The target is thymidylate synthase from Lactobacillaceae.

Target sequence: MEQNDAQKTPISFKGYRIKKLEYGLDVKVSKSDIEIQYGVSKDKKLGQVTITVNFNDESKNSHGILVVTGQFDLEDNLTEDQLHIFLGQNGAAILYPYVRSILSMITALDDNRVKILPTLNFVNLAKNNKIKREQ

Starting minibinder: GEPDPWDPDGDWEPIARVRLTPDKDGDIEFDIEIHDPAFEKYRDEFLEFAARLFEALLLRRAQ

Folding the sequences together gives this model.
């Protein structure tokens, strides 16, 4: 049996949700920055940590915004000190690797060697009864 | 419409927020707000933790 003090954490991570993802050349981001915010539900049964990343990649001339929210179940009657430590710090630390993984995947997809697919003329396709190789 | 359990309308009580902006010289500019006055005493600890987490995000290759 594991030690009871090692098992006694007053929050339980329930997963995360991407609240916003924008990426591309027309995303308006003036600065790269990161924001961490946390709070609790009114009944204090749920905790939330939200990490917001505004990012630029000048080498690829791309910009993005990612907002990820993690949700936590809270034990009853947590003190301010416990909320500060377990939600504000430990909760953010739990959420951070997911945010990093998502950012890594987005930037990996944006390879400057990606070819742009040609536009198909569907009106011509119907009139000429042919599918180019483009079909 | 229906409340989203991940984003309930106005039922969240924010406690604290910090925004960190890196500059090219490696410094971190910050903007911190403590929404719940009972947590004002944790302002410096929250900022220091956020800065360390942010440095780990930016400098993880060196670890």
């Amino acid at each position: 049996m594991e030690q009871n003090d090692a098992q006694k954490t007053p929050i339980s991570f329930k997963g995360y949700r991407i609240k916003k993802l924008e990426y591309g050349l027309d995303v308006k981001v003036s600065k790269s920055d990161i924001e961490i915010q946390y709070g609790v539900s009114k009944d204090k049964k749920l905790g939330q940590v939200t990490i917001t990343v505004n990012f630029n990649d000048e080498s690829k001339n791309s910009h993005g915004i990612l907002v990820v929210t993690g949700q936590f179940d809270l034990e009853d009657n947590l003190t301010e000190d416990q909320l500060h430590i377990f939600l504000g710090q430990n909760g953010a630390a739990i959420l951070y690797p997911y945010v990093r993984s998502i950012l890594s995947m987005i930037t990996a997809l944006d390879d400057n060697r990606v070819k742009i697919l040609p536009t198909l003329n569907f009106v011509n396709l119907a009139k000429n009864n042919k599918i180019k190789r483009e079909q | 419409g229906e409340p989203d359990p991940w984003d309930p309308d106005g039922d969240w009580e924010p406690i604290a927020r910090v925004r960190l902006t890196p500059d090219k010289d490696g410094d971190i500019e910050f903007d911190i707000e403590i929404h719940d006055p009972a947590f004002e005493k944790y302002r410096d600890e929250f900022l220091e933790f956020a800065a360390r987490l942010f440095e780990a995000l930016l400098l993880r290759r060196a670890q």

Every structure and binding change here is a computer model's prediction, with nothing measured.

## Trial 1: Two histidines

Does changing the binder's tryptophan 6 to tyrosine, glutamate 13 to alanine, valine 18 to histidine and tyrosine 42 to histidine reduce affinity? Yes, predicted affinity falls sharply, so the parent sequence stays.

The variant cannot be placed reliably, leaving its contacts unknown. Alanine cannot reproduce Glu13's salt bridge to target Lys44, but any of the four mutations could be responsible.

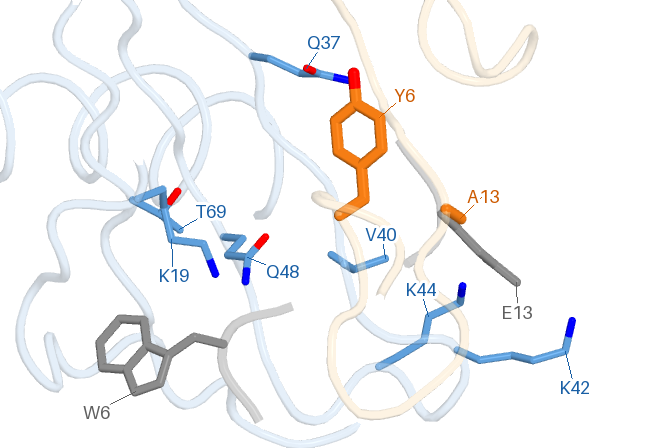
Tryptophan 6 to tyrosine and glutamate 13 to alanine, overlaid on the parent pose, with old side chains gray, new ones orange and target residues, including Lys44 and Gln48, blue. The close-ups each come from a single predicted structure, whose polar contacts are dashed; the text counts only contacts that most of the models share.

## Trial 2: Two aspartates

Would glutamate 13 to aspartate, alanine 56 to aspartate and leucine 58 to phenylalanine make a stronger or weaker binder? Stronger, the model suggests, and all three enter the parent sequence.

Asp13 trades a salt bridge with target Lys44 for one with Lys42. On the binder's helix, two nearly idle positions find partners: Asp56 hydrogen-bonds to target Tyr96 and pairs with positively charged Arg100, while Phe58 lies against target Ser32, Asp33 and Val53. Both charge pairing and added packing plausibly help.

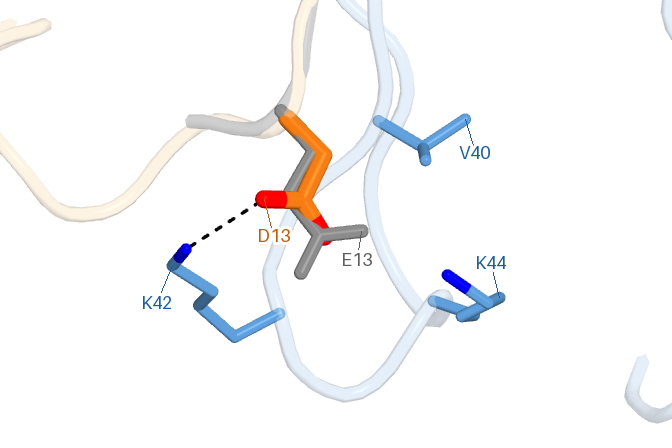
Glutamate 13 to aspartate, beside target Val40, Lys42 and Lys44.

## Trial 3: Loop and first strand

What do tryptophan 6 to leucine, aspartate 13 to glutamate, isoleucine 15 to serine and threonine 21 to arginine do to the interaction? They loosen it greatly in the model and are dropped.

Ser15 keeps its backbone bond to target Tyr38 but lacks isoleucine's reach to Gly39 and Val40. Glu13 loses the bonds to target Val40 and Lys42, Leu6 covers less surface, and Arg21 brings a like charge near target Lys31.

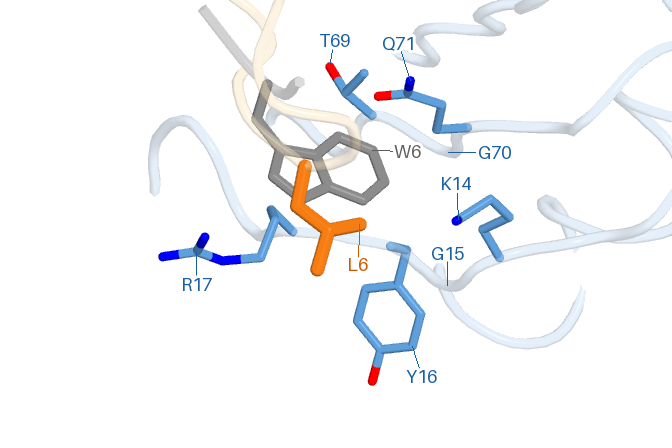
Tryptophan 6 to leucine, near target Gly15, Arg17 and Gln71.

## Trial 4: Positions 6, 11 and 45

Is binding lost with tryptophan 6 to phenylalanine, aspartate 11 to leucine and glutamate 45 to aspartate? No, predicted binding is about the same, and the parent sequence stands.

Phe6 leaves tryptophan's patch around target Tyr16 for one around Tyr38 and Gln48. Leu11 gives up a backbone bond to target Lys42, while Asp45 still hydrogen-bonds to target His84. The binder's early loop appears adaptable.

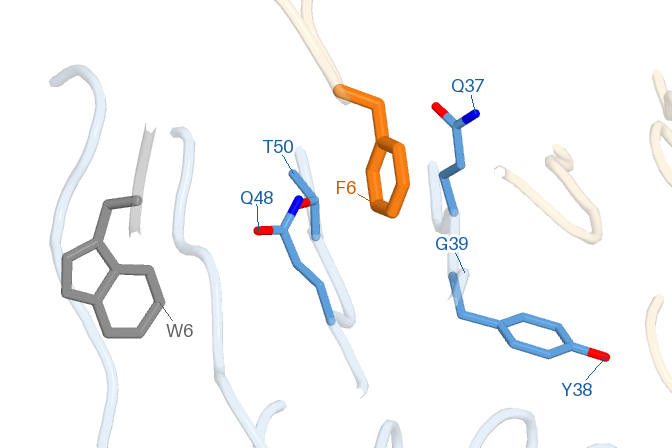
Tryptophan 6 to phenylalanine in the new pose, beside target Tyr38, Gln48 and Thr50.

## Trial 5: Mid-strand side chains

Is affinity likely to rise or fall with aspartate 11 to glutamine, alanine 16 to tryptophan and valine 18 to glutamine? It is predicted to fall steeply, and nothing carries forward.

All three keep their backbone bonds, Trp16 reaches target Gly88, and Gln18 hydrogen-bonds to target Tyr38. However, binder Phe46 loses target Ile36 and Tyr38, suggesting that the larger strand residues crowd out existing hydrophobic packing.

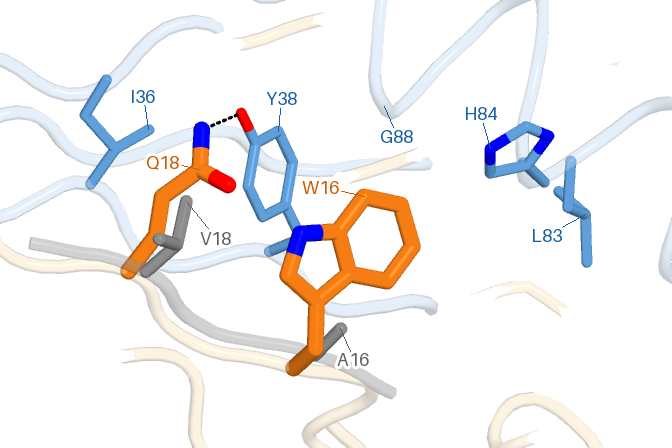
Alanine 16 to tryptophan and valine 18 to glutamine, near target Ile36, Tyr38 and Gly88.

## Trial 6: A glycine in the strand

Do arginine 17 to glycine, alanine 38 to isoleucine, leucine 57 to isoleucine and phenylalanine 58 to leucine lower affinity? Yes, computed affinity drops heavily, so the set is discarded.

Gly17 removes a salt bridge to target Glu35, and its flexibility may unsettle the strand. Ile57 loses a backbone hydrogen bond to target Tyr96, and Leu58 falls short of target Val53. Ile38 touches target Glu80 as alanine does.

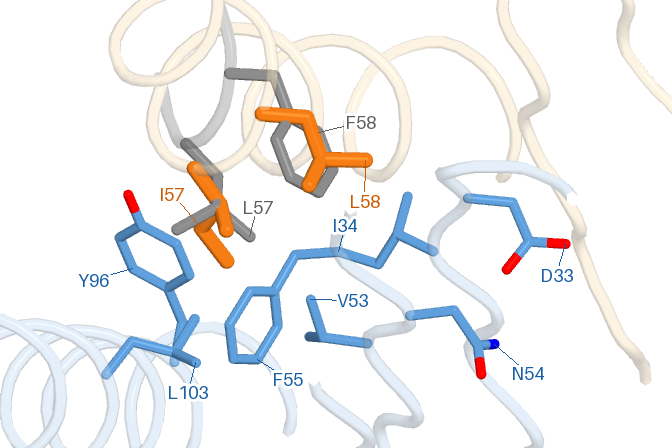
Leucine 57 to isoleucine and phenylalanine 58 to leucine, near target Val53 and Tyr96.

## Trial 7: A proline in the helix

Would valine 18 to asparagine, alanine 50 to proline and aspartate 56 to valine give a stronger or weaker candidate? Much weaker, by prediction, leaving the parent sequence unchanged.

No dependable bound structure emerges. Proline may disrupt the helix, valine cannot form Asp56's salt bridge with target Arg100, and asparagine would put a polar group beside hydrophobic target Ile36.

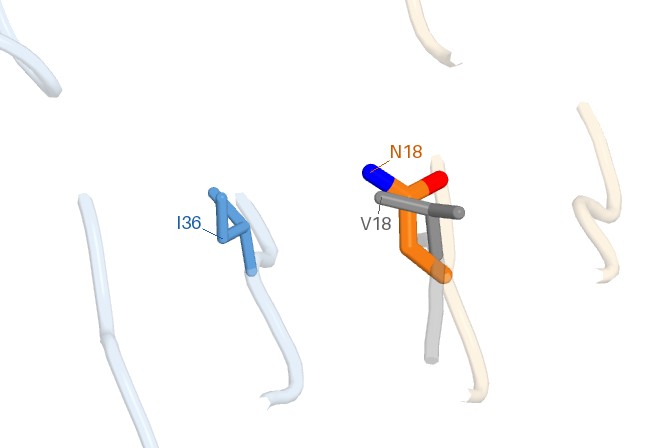
Valine 18 to asparagine, overlaid on the parent pose beside target Ile36.

## Trial 8: Three aromatic positions

How do phenylalanine 39 to asparagine, tyrosine 42 to histidine and phenylalanine 54 to leucine affect the interaction? The modelled interaction loosens substantially, and none is kept.

Phe39 spans target Glu80, Leu83 and His84, whereas Asn39 retains only His84. His42 preserves the hydrogen bond to target Asp81 but also leaves Glu80. Since Leu54 still meets target Ile34, the thinner coverage of the target's helix is the likelier cause.

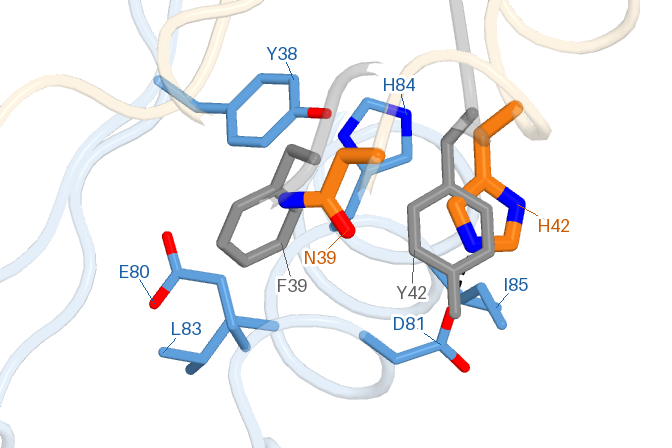
Tyrosine 42 to histidine and phenylalanine 39 to asparagine, near target Glu80, Asp81 and His84.

## Trial 9: Trimming side chains

Does binding decline with threonine 21 to alanine, alanine 38 to glycine, tyrosine 42 to alanine and glutamate 45 to leucine? Yes, severely in the prediction, so the parent sequence remains.

The hydrogen bonds from Tyr42 to target Asp81 and from Glu45 to target His84 vanish, and Ala21 only grazes target Lys31 and Asp33. The whole binder shifts, suggesting that the original side chains help seat it.

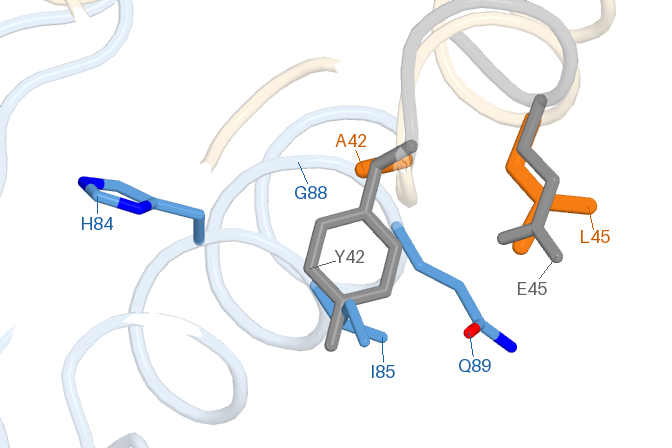
Tyrosine 42 to alanine and glutamate 45 to leucine, near target His84, Ile85 and Gln89.

## Trial 10: Toward both ends

Should we expect a gain or loss from proline 5 to glutamate, aspartate 11 to asparagine, leucine 20 to alanine and arginine 60 to methionine? Neither: predicted affinity roughly holds, and the variant is not adopted.

Ala20 loses packing against target Ile34 but keeps its backbone bond, as Asn11 does with target Lys42. Glu5 loses a bond to target Gln71, while Met60 removes a positive charge near target Arg100. These effects may be small or may cancel.

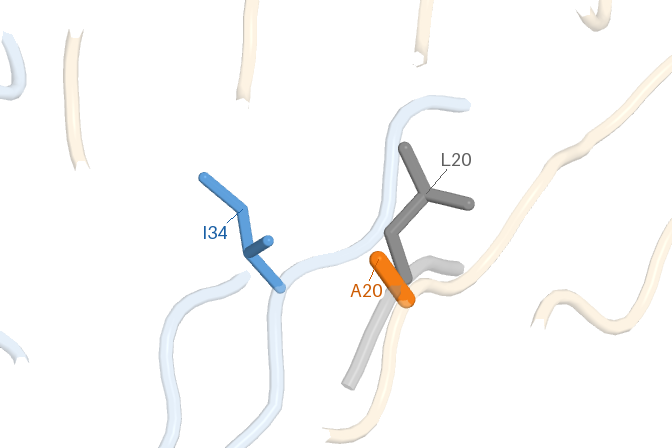
Leucine 20 to alanine, beside target Ile34.

## Trial 11: Two methionines

Do isoleucine 15 to methionine, arginine 17 to glutamine, leucine 20 to methionine and aspartate 56 to histidine reduce affinity? Yes, the predicted loss is large, and all are dropped.

The model finds no trustworthy placement. Removing the charges that pair with target Glu35 and Arg100 is a plausible cause, though the methionines may contribute.

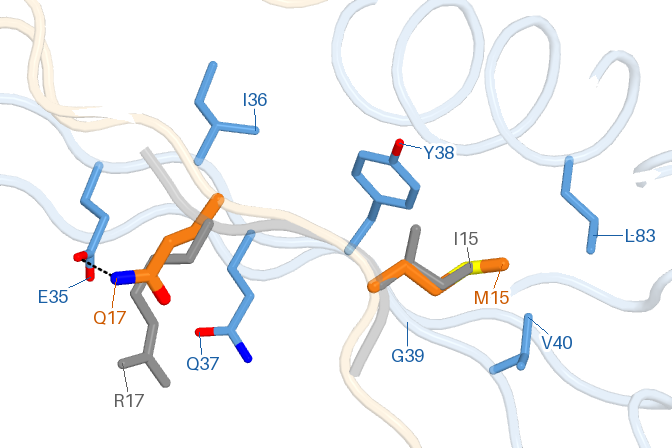
Isoleucine 15 to methionine and arginine 17 to glutamine, with target Glu35, Tyr38 and Val40.

## Trial 12: An arginine in the helix

Is the binder stronger or weaker with tryptophan 6 to phenylalanine, leucine 20 to isoleucine, phenylalanine 39 to tyrosine and phenylalanine 46 to arginine? Weaker, the model suggests, so the parent sequence stays.

Arg46 gains hydrogen bonds to target His84 and Gln89 but abandons Ile36. Tyr39 similarly exchanges target Leu83 for Asp81. Polar contacts seem a poor trade for hydrophobic ones here. Phe6 also covers less than tryptophan, while Ile20 keeps leucine's contacts.

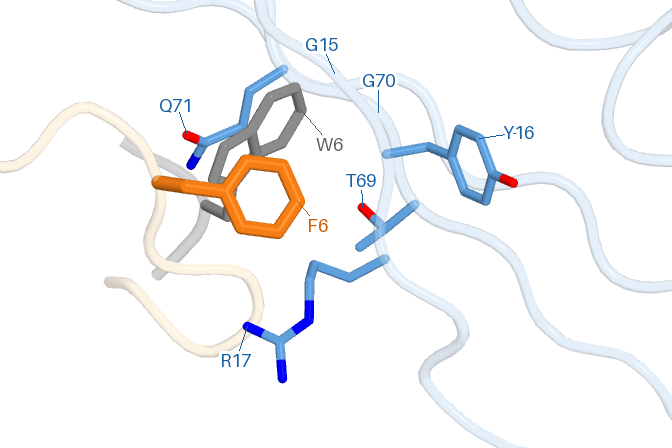
Tryptophan 6 to phenylalanine, near target Tyr16, Arg17 and Gln71.

## Trial 13: Strand, loop and helix

What happens to the interaction with tryptophan 12 to tyrosine, proline 14 to valine, tyrosine 42 to methionine and phenylalanine 49 to isoleucine? It is predicted to loosen greatly, and nothing is retained.

Tyr12 preserves tryptophan's packing, and Val14 adds contact with target Gln37. The cost more probably lies with Met42, which loses the hydrogen bond to target Asp81, and Ile49, which misses target Ala92 and Ala93.

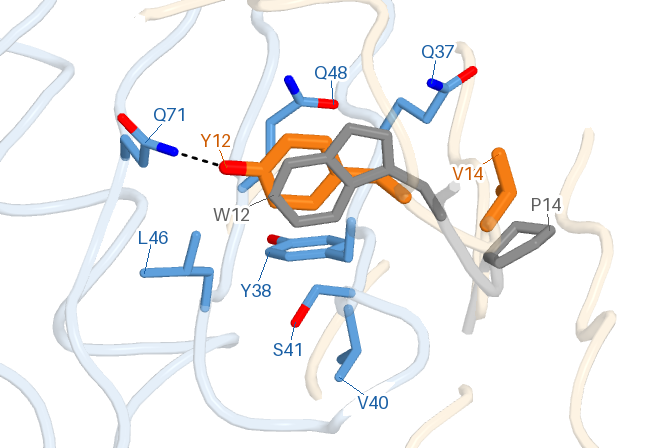
Tryptophan 12 to tyrosine and proline 14 to valine, near target Gln37, Gln48 and Gln71.

## Trial 14: Rings on the strand

Is binding lost with aspartate 13 to tryptophan, valine 18 to phenylalanine, phenylalanine 58 to tyrosine and arginine 60 to lysine? Yes, computed binding declines sharply, and the variant is discarded.

Trp13 forfeits the salt bridge to target Lys42, and neither Tyr58 nor Lys60 holds a lasting contact. Phe18 meets target Ile36 while binder Phe46 loses it, again hinting at crowding.

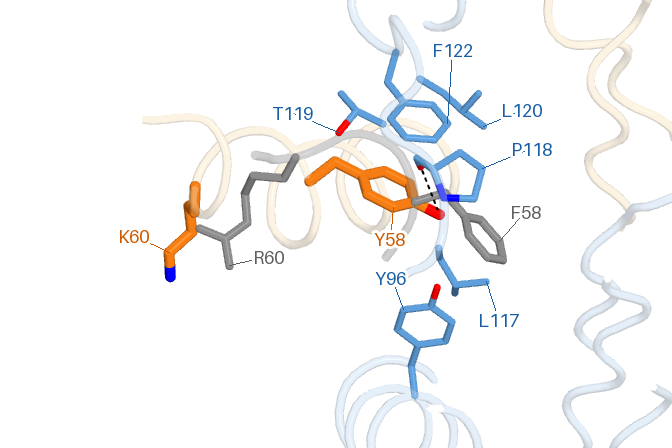
Phenylalanine 58 to tyrosine and arginine 60 to lysine, with target Tyr96, Leu120 and Phe122.

## Trial 15: Hydrophobic substitutions

Are aspartate 11 to leucine, alanine 16 to phenylalanine and leucine 53 to valine likely to raise or lower affinity? A large drop is predicted, so the parent sequence stands.

Local contacts do not explain this: all three keep their partners, and Val53 adds target Ile34. Elsewhere, binder Phe49 loses target Gln89, so bulky Phe16 may act indirectly.

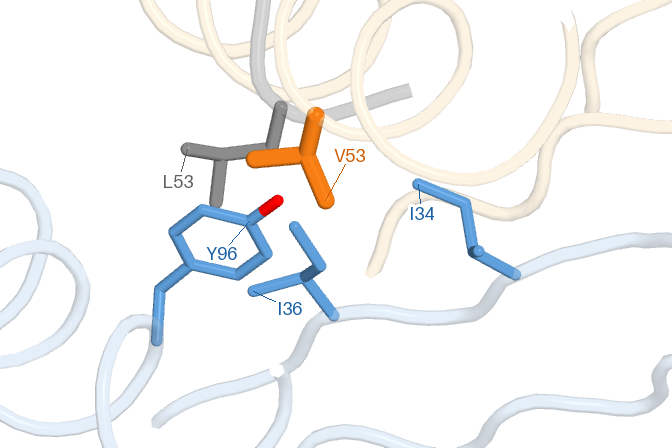
Leucine 53 to valine, beside target Ile34, Ile36 and Tyr96.

## Trial 16: Three charged positions

Does affinity fall with aspartate 11 to serine, aspartate 13 to asparagine, arginine 17 to isoleucine and valine 18 to leucine? Yes, steeply in the model, and none carries forward.

Ser11 disengages. The other three keep their backbone bonds, but lose the salt bridges to target Lys42 and Glu35. Backbone pairing alone appears insufficient, although the larger Leu18 could also matter.

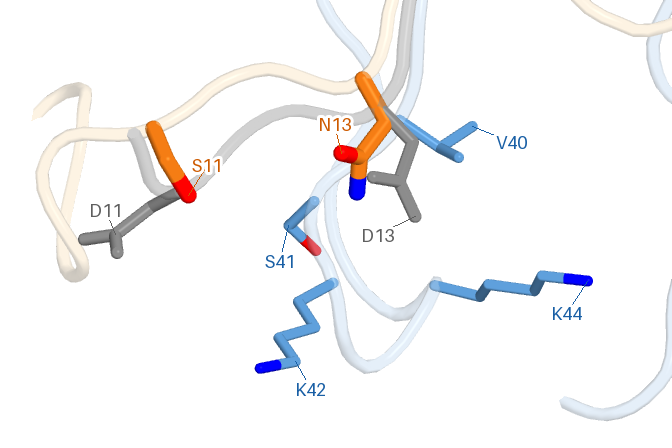
Aspartate 13 to asparagine and aspartate 11 to serine, near target Lys42 and Lys44.

## Trial 17: Larger side chains

Would proline 5 to asparagine, phenylalanine 39 to tryptophan and alanine 50 to leucine strengthen or weaken binding? They are predicted to weaken it and are left behind.

Asn5 loses contact, Trp39 exchanges target Glu80 for Tyr38 and Gly88, and Leu50 reaches target Ile36. Binder Ala16 and Leu20 both lose packing, so the added bulk may disturb the strand's fit.

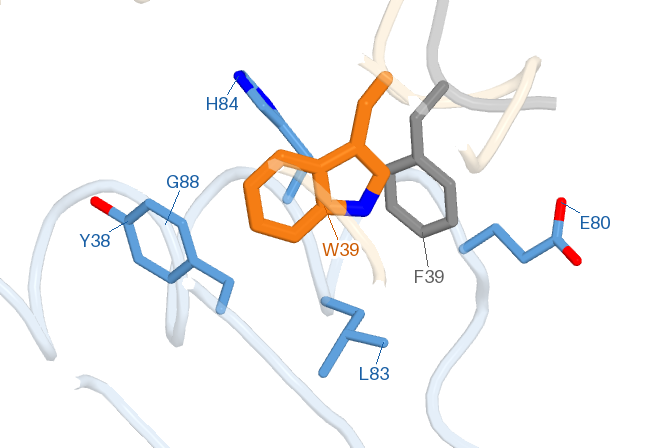
Phenylalanine 39 to tryptophan, among target Tyr38, Leu83, His84 and Gly88.

## Trial 18: Around the strand's ends

What do tryptophan 6 to alanine, aspartate 11 to lysine, tryptophan 12 to tyrosine and proline 22 to leucine do to the interaction? They tighten it in the prediction, and all four join the parent sequence.

Unlike proline, Leu22 has a backbone NH, and its new backbone bond with target Ser32 extends the strand pairing. Tyr12 retains tryptophan's partners, and Ala6 settles by target Gln48 and Thr50. Lys11 releases target Lys42, which binder Gly10 picks up. The longer pairing is an appealing explanation, but no variant isolates it.

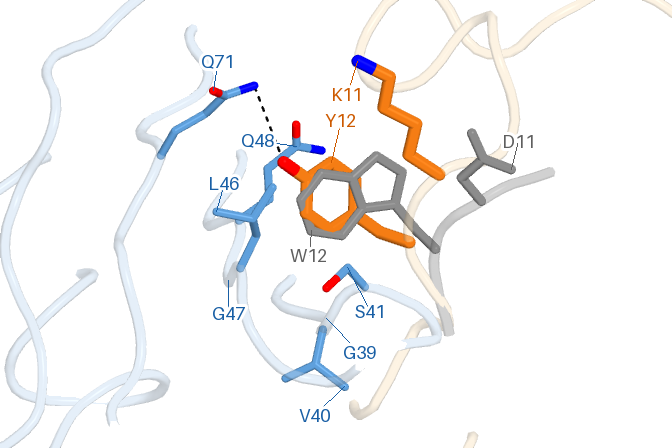
Tryptophan 12 to tyrosine and aspartate 11 to lysine, near target Val40, Leu46 and Gln48.

## Trial 19: Moving a negative charge

Is binding lost with aspartate 13 to leucine, alanine 38 to aspartate, phenylalanine 39 to leucine and phenylalanine 49 to tyrosine? Yes, predicted binding declines, and the parent sequence is kept.

Leu13 cannot form the salt bridge with target Lys42, while Asp38 probably repels target Glu80. Leu39 loses target Leu83 and His84, and Tyr49 leaves target Ala92 and Ala93 to hydrogen-bond with His84.

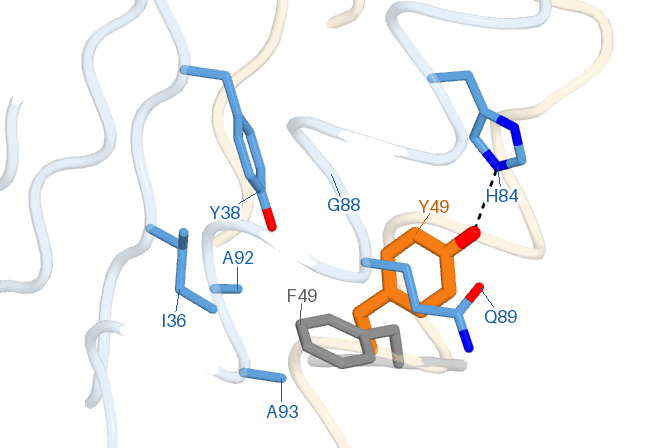
Phenylalanine 49 to tyrosine, near target His84, Gln89, Ala92 and Ala93.

## What this target wants

The best design by prediction combines the mutations of trials 2 and 18: GEPDPADPDGKYDPIARVRLTLDKDGDIEFDIEIHDPAFEKYRDEFLEFAARLFEDLFLRRAQ

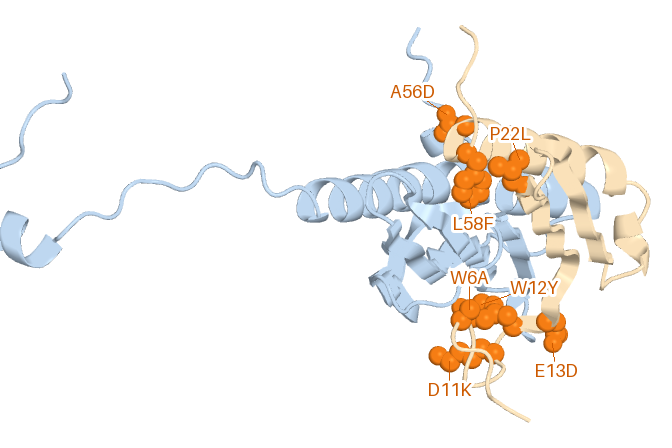
The final complex, with the target pale blue, the binder pale orange and side chains that differ from the start as orange spheres.

The predictions favor a binder strand, from Asp13 to Leu22, that pairs with the target's backbone from Val40 to Ser32. Because the mutations come in groups, individual preferences are inferences. The strand seems best served by hydrophobic Ile15, compact Ala16 and Val18, and complementary charges: Asp13 for target Lys42 and Arg17 for target Glu35.

Beside the strand, the model favors aromatic Phe39 and Tyr42 against the target helix around His84. Binder Phe46, Phe49, Leu53, Leu57 and Phe58 supply a hydrophobic face for target Ile36, Tyr38, Val53, Ala92 and Tyr96, while binder Asp56 pairs with target Arg100.

Binder positions 6, 11, 12 and 20 allow some variation. The predictions argue against bulk at 16 or 18, removing the salt bridges, replacing the rings at 39, 42, 46, 49 or 58, putting proline in the helix, and placing an acid beside target Glu80.